The target is a glutathione S-transferase family protein from Gammaproteobacteria.

Target sequence: MKLYGALASPYVARVAMFASLKGIDLPMESPPGGMGSDEYRRINPTGKIPSLMTGGHCIAESEVICEYLESVYPEPALIPADPLGQAQTRMVSRMTDLYVAPHNSPLRSMKDPAHRKQAVIDRQAKEFAHGFSIIAHYMGPGPFAVGDQPTMGDCALAPFIGMLRRGVFPFFTEIPDPTVGDGRLVDWWNALEGHPACKLSIDTYDESLDDFLKWLADRLAKREQGDG

Starting binder: MMKEAVLVLKSGGEYAVLALEYTEDKLKVEQVFEFTKEEVKKIKKLAKKPMPEEKAEKLLERVKKQLKGVDDFIDFDNIDEAKIYLLDPEED

Predicted structure:
Amino acid sequence: MKLYGALASPYVARVAMFASLKGIDLPMESPPGGMGSDEYRRINPTGKIPSLMTGGHCIAESEVICEYLESVYPEPALIPADPLGQAQTRMVSRMTDLYVAPHNSPLRSMKDPAHRKQAVIDRQAKEFAHGFSIIAHYMGPGPFAVGDQPTMGDCALAPFIGMLRRGVFPFFTEIPDPTVGDGRLVDWWNALEGHPACKLSIDTYDESLDDFLKWLADRLAKREQGDG
Amino acid sequence: MMKEAVLVLKSGGEYAVLALEYTEDKLKVEQVFEFTKEEVKKIKKLAKKPMPEEKAEKLLERVKKQLKGVDDFIDFDNIDEAKIYLLDPEED
């Protein structure tokens, strides 16, 4: 069983965090021919990452992959046993993808003052605020996304917050970080930071860029040492 | 055999670095995180001389075609800079 992906993707990181919290050793590699290639599209027609290869089958969609892993490795449970807890977990995951994730793409090129369109930024700011409000409402008292233990809901949102902290919040004052200051998502983030396994996953996602930069520097240094 | 390179893109005030493996007929592209200007300066300093602009543009067009419809991060319609650096020793 292996995961086609790169940790830089928050959707891949979602599955990686889920697998880590379950104690699953899930090898990760690039898809054949890379993302979007004709070779990969023959296995997974979406051409996107992540996908899971298991028993000769390719399973696409990060949430579906997590549900599959939950079914195959039921302990420790990352989806509550009770029907309401199951619904809450899936709501947080789906609402991340429906009400938060889509608002990043319209902001491309808006960090450049020459391409800045304030009306677009203001619209995305409203949409982000609405999306985070929706998620906070359905999370309930917590402190995790659903109850007092990590679930698939935490795995769905946490890497996406990491991505937004890198590429959105520092550049658009109109879009404040919902995990800073006061509120439900602040309490949620503090709970993740206080949970050793969740914190490890958050740090691993954040460190993946540094790991790549170290690899690249070493690779280029070896190229330079080719004179002998 | 497959050559290895990195593509450093500046798009809309952001930097992206992509690892490439390629031949004339095959292309393997991985997407990496958005990089800070400072990190990109380090990469450019270490990588030194980029691929000639004409070759870089041809390879960039192959990357754009492959990532069409699957990448949401890179704004390929607003590229301010694209530099490609070989990771393999160059032959004359």

Every structure and binding effect here is inferred by computation, not observed.

## Mutant 1

We begin with aspartate in place of the binder's Phe35 and serine in place of Asp71. Phe35 rests on target Leu209, Phe212 and Leu213, while Asp71 grazes target Arg108.

If we make these mutations, the binder is predicted to bind less strongly than the reference, our best design so far and for now the starting one. Asp35 leaves the hydrophobic patch, binder Phe33 loses its packing too, and Ser71 has no steady partner. A charge probably suits that oily surface poorly.

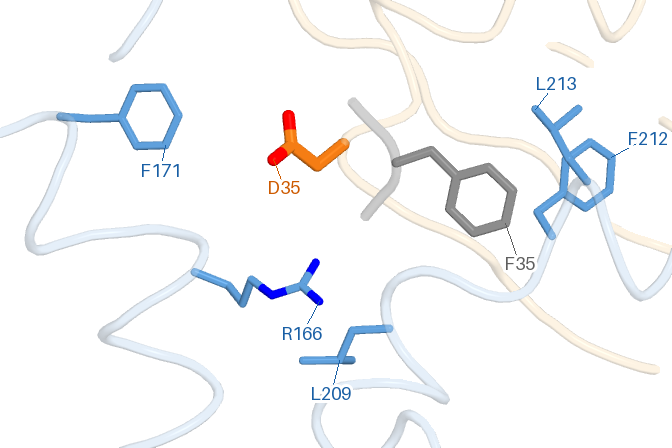
Aspartate in place of binder Phe35 near target Leu209, Phe212 and Leu213, with the old side chain gray, the new one orange and target residues blue. Only one of the repeated predictions is pictured each time, with dashes for its possible hydrogen bonds; the text follows the consensus of the predictions, so the two can differ.

## Mutant 2

Next come glutamine in place of Lys28, which lies against target Ser30, Gly33 and Gly34, and asparagine in place of Asp80, which sits near the like-charged target Asp112.

The model says the interface stays about as strong. Gln28 keeps only target Gly33, and Asn80 brushes target His115. Removing the repulsion brings no evident net gain, so we keep the reference.

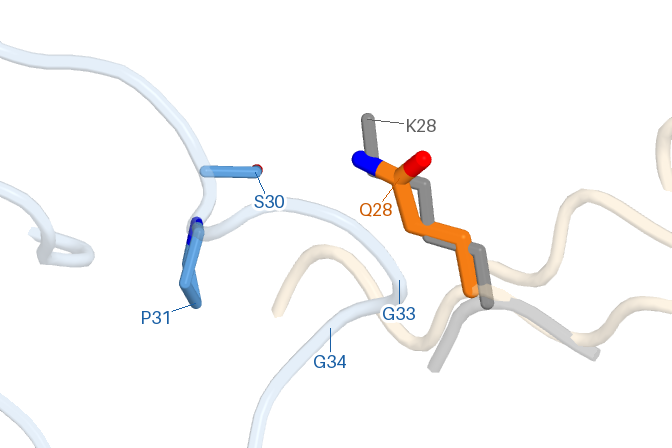
Glutamine in place of binder Lys28, beside target Ser30, Gly33 and Gly34.

## Mutant 3

Take tyrosine in place of Gly69 and histidine in place of Leu87. Gly69 skims target Lys48. Leu87 nestles among target Trp215, Leu216, Arg219 and Leu220, with a backbone hydrogen bond to Arg219.

Relative to the reference, predicted binding deteriorates. Tyr69 makes only glancing contacts, and His87 trades all that packing for a backbone bond to target Arg223. Binder Asp88 also loses its salt bridge. The lost hydrophobic anchor is the likely cost.

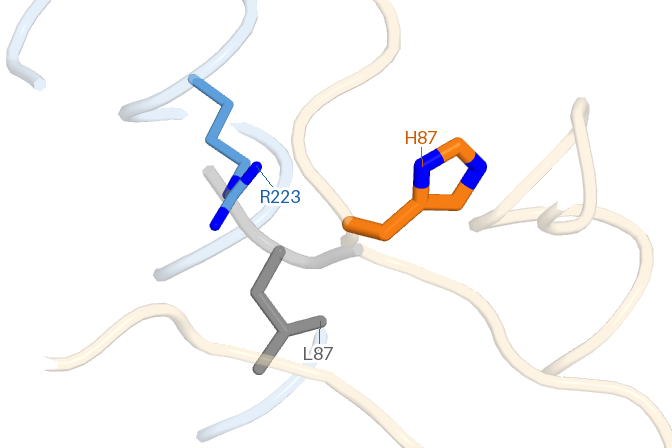
Histidine in place of binder Leu87 near target Arg223, with the old binder laid onto the new pose.

## Mutant 4

Here we have tyrosine in place of Phe35, phenylalanine in place of Ile43, glutamate in place of Asp72 and isoleucine in place of Leu87. Phe35 and Leu87 occupy the patches we just met, Ile43 touches target Leu213 and Leu216, and Asp72's backbone bonds to target Arg108.

These mutations likely make a looser binder. Phe43 and Glu72 keep the old contacts, and Glu72 adds a salt bridge to target Lys48. But Tyr35 retains only target Phe212, and Ile87 only target Leu216, suggesting that side-chain shape matters at these anchors.

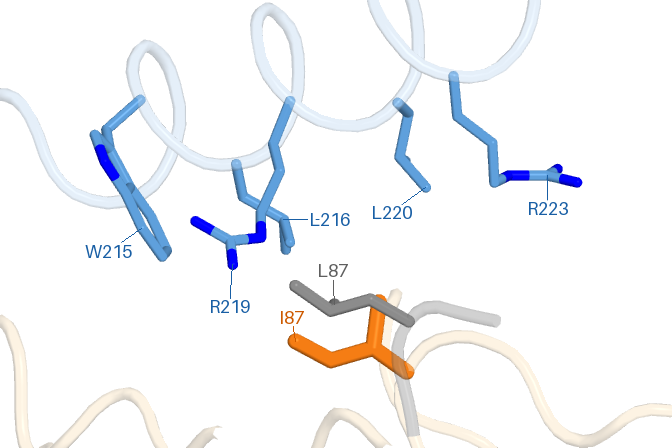
Isoleucine in place of binder Leu87, with target Trp215, Leu216, Arg219 and Leu220.

## Mutant 5

Consider tryptophan in place of Val6, isoleucine in place of Phe33, tryptophan in place of Glu39 and tyrosine in place of Pro89. Val6 and Pro89 graze target Leu216 and Arg223, respectively. Phe33 and Glu39 both lean on target Leu209, and Phe33 also on Ala8.

Binding of this mutant is predicted to be far weaker than the reference's. The model cannot place it with confidence, so no contacts explain the result. Crowding by three large rings is one guess.

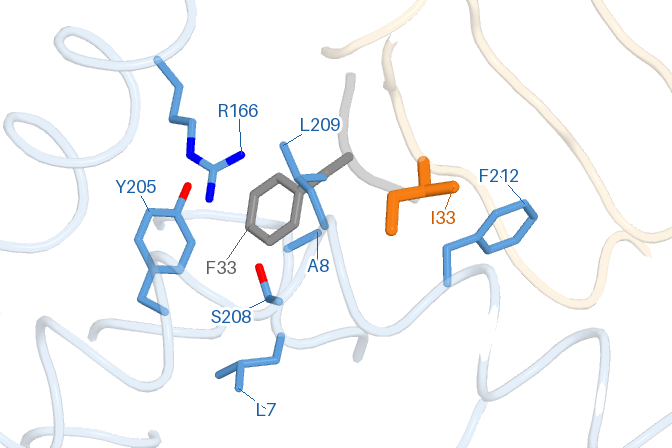
Isoleucine in place of binder Phe33, with target Ala8, Leu209 and Phe212.

## Mutant 6

Now try asparagine in place of Asp72 and aspartate in place of Ile74. Both original residues hydrogen-bond to target Arg108 through their backbones.

The expected effect is a looser hold. Both bonds disappear, although binder Glu14 picks up a salt bridge to that arginine. Since the lost bonds involve the backbone, the loop has probably shifted.

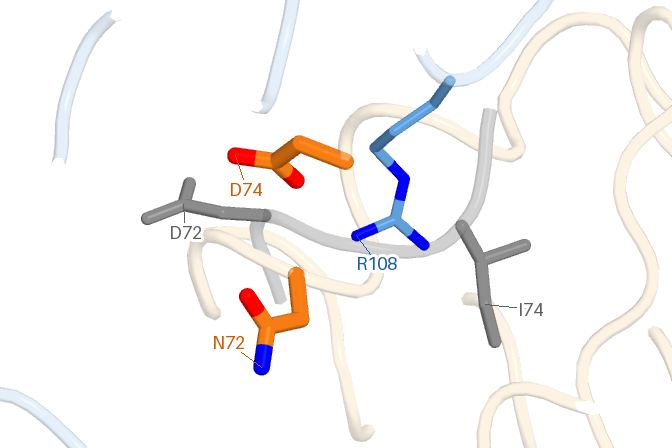
Asparagine in place of binder Asp72 and aspartate in place of Ile74, near target Arg108.

## Mutant 7

This mutant has leucine in place of Gln31 and arginine in place of Lys48. The old residues only brush target Ala6 and Glu224, respectively.

With these mutations, we expect it to bind less strongly. Leu31 grazes target Ala8 and Arg48 forms a salt bridge with target Glu224, but binder Phe33 and Ile43 lose their grip on target Leu209 and Leu213. An added ion pair apparently cannot repay that packing.

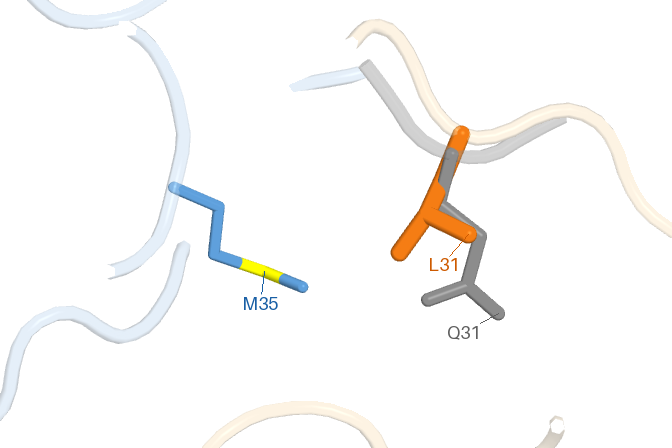
Leucine in place of binder Gln31, with target Met35.

## Mutant 8

We turn to arginine in place of Lys28, asparagine in place of Glu30 and glutamine in place of Glu34. Lys28 lies along the target's glycine-rich loop, Glu30 hydrogen-bonds to target Ser30, and Glu34 pairs with target Lys111.

The model says binding is essentially intact. Arg28 stays on the loop, Asn30 loses the hydrogen bond, and Gln34 swaps its salt bridge for a backbone bond to target Arg166. These polar contacts seem negotiable, and the reference stands.

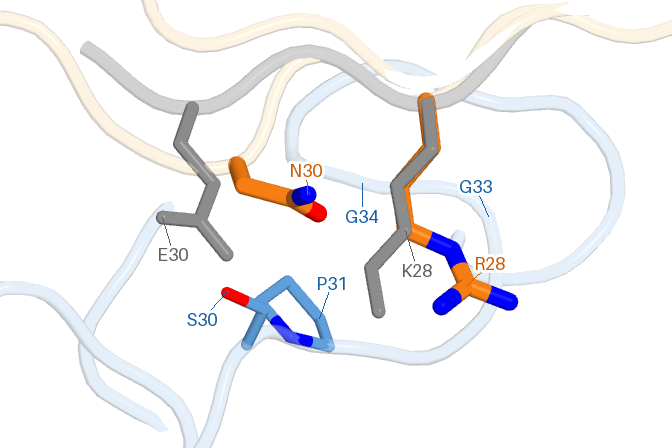
Arginine in place of binder Lys28 and asparagine in place of Glu30, with target Ser30, Gly33 and Gly34.

## Mutant 9

Next are asparagine in place of Glu14, which forms a salt bridge with target Lys111, and glutamate in place of Asp80, the neighbor of target Asp112.

Against the reference, predicted binding improves. Asn14 settles on target Arg108, which also gains a salt bridge from binder Asp72 and packing from binder Phe73. The longer Glu80 hydrogen-bonds to target His115. Either change could be responsible, and both go into our new reference.

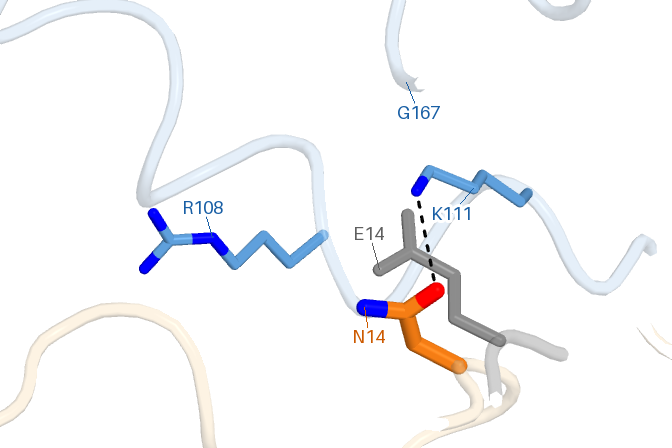
Asparagine in place of binder Glu14, with target Arg108 and Lys111.

## Mutant 10

Take histidine in place of Glu30, valine in place of Ile43 and valine in place of Ala47. Glu30 now only skims target Ala6 and Ser30. Ile43 rests on target Leu213 and Leu216, and Ala47 touches target Leu220 and bonds to Arg223 through its backbone.

This likely makes the binder neither tighter nor looser. His30 hydrogen-bonds to target Ser30, while both valines make only slight contact. Gains and losses may cancel, and we carry nothing forward.

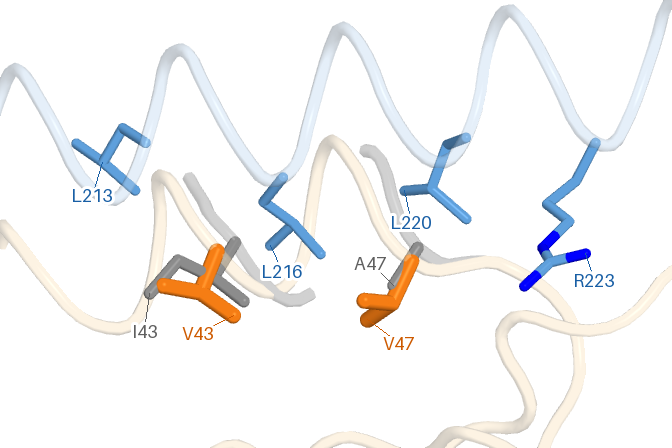
Valine in place of binder Ile43 and of Ala47, with target Leu213, Leu216, Leu220 and Arg223.

## Mutant 11

Here are arginine in place of Leu67, tyrosine in place of Asp72 and glutamine in place of Pro89. Leu67 touches target Met35, Asp72 pairs with target Arg108, and Pro89 grazes target Arg223.

This mutant's computed binding is weaker than the reference's. Arg67 adds a bond to the backbone of target Met35, but binder Gln66 loses its own. Gln89 stays peripheral. Tyr72 lies against target Arg108 and Met163 without the salt bridge, which may be part of the cost.

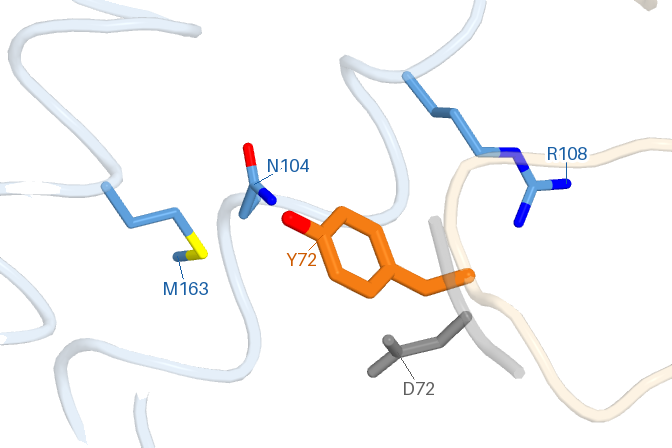
Tyrosine in place of binder Asp72, with target Arg108 and Met163.

## Mutant 12

Consider phenylalanine in place of Gln31, serine in place of Gly69 and isoleucine in place of Glu90. Gln31 brushes target Ala6 and Phe212, Gly69 brushes target Lys48, and Glu90 has no steady partner.

The predicted hold on the target loosens. Phe31 hardly engages, while Ser69 bonds to target Arg41 and Ile90 meets target Arg223. Elsewhere, binder Asp72 loses its salt bridge, Phe73 its packing and Glu80 its hydrogen bond, probably outweighing those gains.

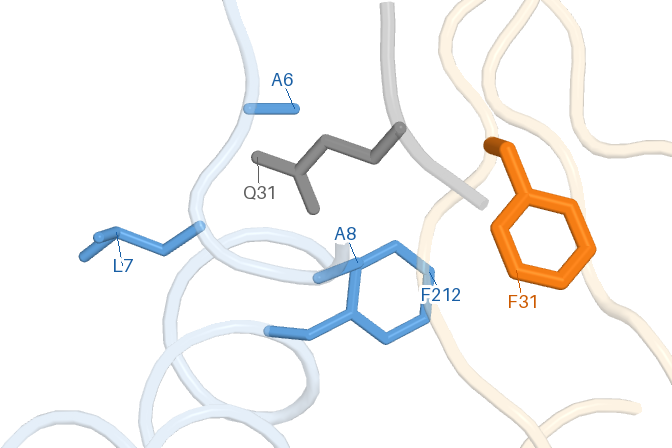
Phenylalanine in place of binder Gln31, with target Ala6, Ala8 and Phe212.

## Mutant 13

Now try proline in place of Gln31, methionine in place of Phe35 and proline in place of Leu86. Gln31 is lightly engaged, Phe35 covers target Leu209, Phe212 and Leu213, and Leu86's backbone bonds to target Arg223.

If we make these mutations, the binder is expected to bind more strongly. Pro31 sits against target Ala6, Met35 keeps target Leu209 and Phe212, and Pro86 preserves the backbone bond. The prolines may stiffen the binder while methionine keeps the patch covered, though we cannot divide the credit. This becomes the reference.

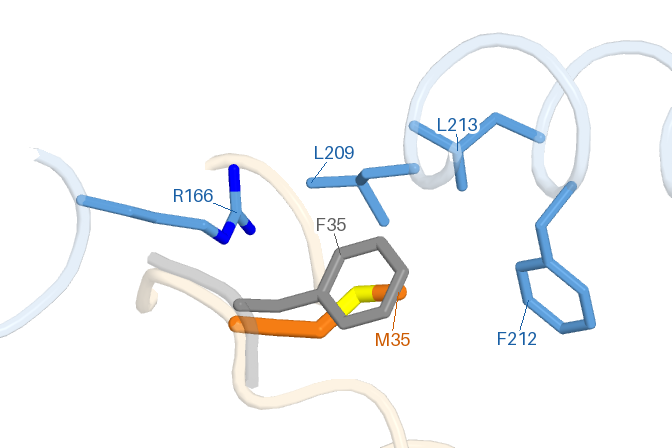
Methionine in place of binder Phe35, with target Leu209, Phe212 and Leu213.

## Mutant 14

We move to alanine in place of Lys28, arginine in place of Glu39 and valine in place of Ile43. Lys28 touches target Gly33, Glu39 now pairs with target Arg166, and Ile43 spans target Leu213 and Leu216.

The model says the interface weakens greatly. Ala28 makes little contact, and Val43 keeps only target Leu216. Arg39 bonds to the backbone of target Leu209 but puts a positive charge beside Arg166. That reversal is the leading suspect, since Val43 was tolerated in another combination.

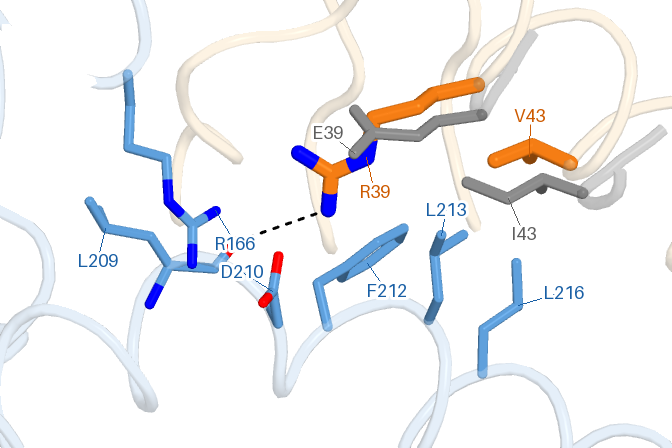
Valine in place of binder Ile43 and arginine in place of Glu39, with target Arg166, Leu209, Leu213 and Leu216.

## Mutant 15

This one has lysine in place of Gly12, isoleucine in place of Val29, histidine in place of Glu30 and lysine in place of Phe73. Gly12 skims target Arg108, Ser109 and His115, and Val29 the glycine-rich loop. Glu30 bonds to target Ser30, and Phe73 leans on target Arg108.

Relative to the reference, computed binding improves. Ile29 packs against target Met35 and joins it backbone to backbone, while His30 both bonds to and rests on target Ser30. This closer fit plausibly outweighs Lys73's like charge near target Arg108. Lys12 stays marginal. All four enter the reference.

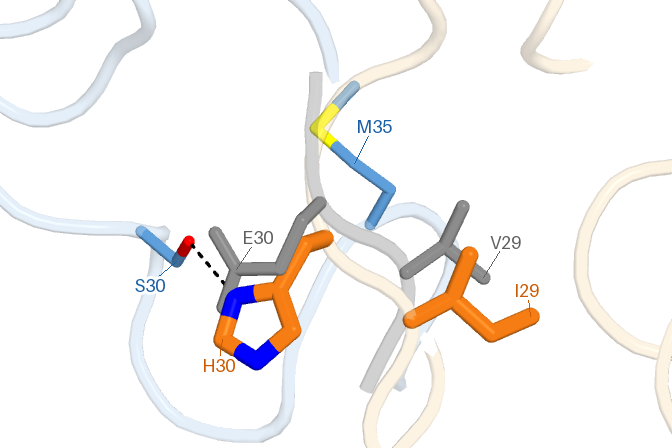
Isoleucine in place of binder Val29 and histidine in place of Glu30, with target Ser30 and Met35.

## Mutant 16

Take proline in place of Lys12, glutamine in place of Glu39 and aspartate in place of Glu90. Lys12 grazes target Ser109 and His115, Glu39 pairs with target Arg166 and touches Leu209, and Glu90 is unengaged.

These mutations likely loosen binding. Pro12 meets target His115 and Asp90 brushes target Asp227, but Gln39 gives up the salt bridge. Binder Lys10 and Glu80 also lose their links to target Asp112 and His115, so the missing charge is probably only part of the story.

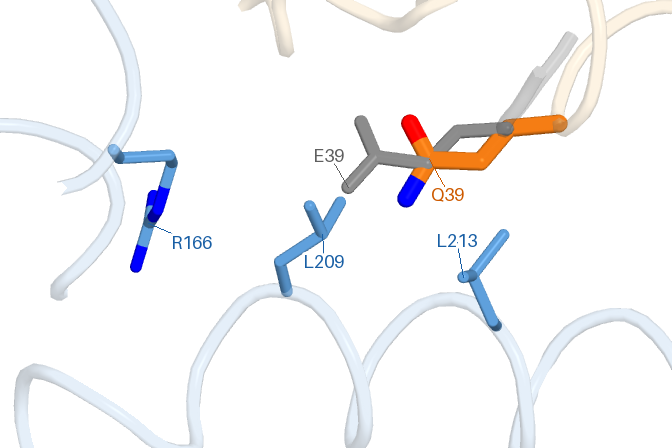
Glutamine in place of binder Glu39, with target Arg166, Leu209 and Leu213.

## Mutant 17

Here we have aspartate in place of Glu4, asparagine in place of Lys12, serine in place of Leu27 and alanine in place of Val70. Glu4 pairs with target Arg219 and Val70 touches target Gly36. Lys12 and Leu27 just graze target His115 and Gly33, respectively.

This mutant's predicted binding is on par with the reference's. Asp4 keeps the salt bridge, Asn12 bonds to target His115, and Ser27 and Ala70 make only light contact. These positions seem forgiving, and the reference stays.

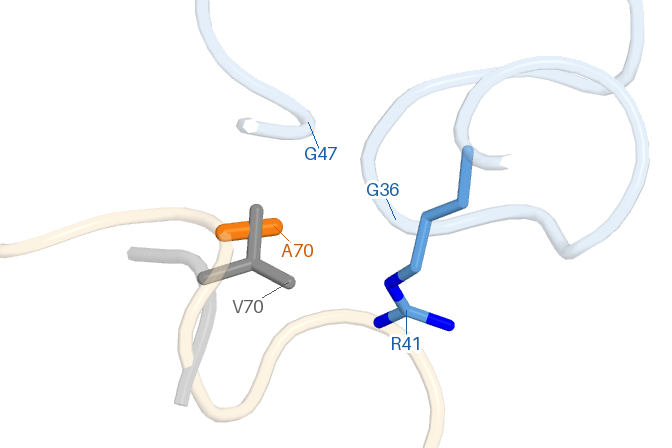
Alanine in place of binder Val70, with target Gly36, Arg41 and Gly47.

## What the predictions favor

Our best design is mutant 15, which also carries the mutations of mutants 9 and 13. It is predicted to bind far better than the starting design, with a confidently modelled interface.

Final binder: MMKEAVLVLKSKGNYAVLALEYTEDKLKIHPVFEMTKEEVKKIKKLAKKPMPEEKAEKLLERVKKQLKGVDDKIDFDNIEEAKIYPLDPEED

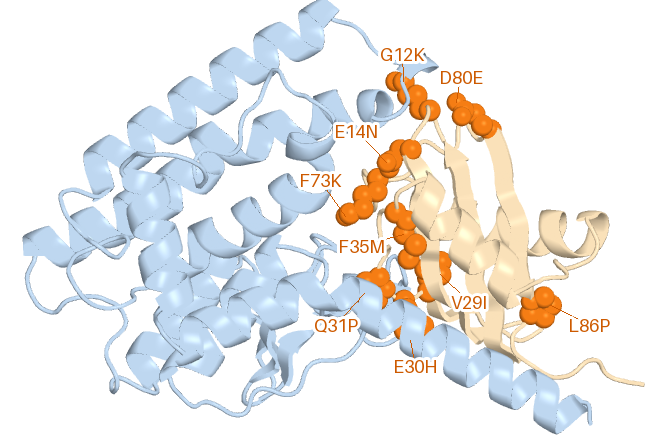
The whole final complex, with the target pale blue, the binder pale orange and side chains that differ from the start as orange spheres.

Because the mutations came in groups, the lessons for single positions are inferences. The predictions favor hydrophobic coverage of the target helix from Leu209 to Leu220, supplied by binder Val17, Phe33, Met35, Ile43 and Leu87. Methionine or phenylalanine suits position 35, and leucine suits 87.

Around that patch, they favor acidic residues facing the target's arginines: binder Glu39 for Arg166, Asp72 and Glu34 for Arg108, and Glu4 and Asp88 for Arg219. Binder Asn14 beside target Arg108 and Glu80 beside target His115 arrive together with a predicted gain. At the target's Ser30 to Met35 loop, the favored fit comes from binder Ile29, His30 and a compact Pro31.

They argue against polar groups at binder positions 35 and 87, isoleucine at 87, leucine or phenylalanine at 31, and disturbing the loop around Asp72. Every mutant that replaces binder Glu39 is predicted to bind more weakly, so keep that acid, and be wary of new peripheral contacts that cost established ones.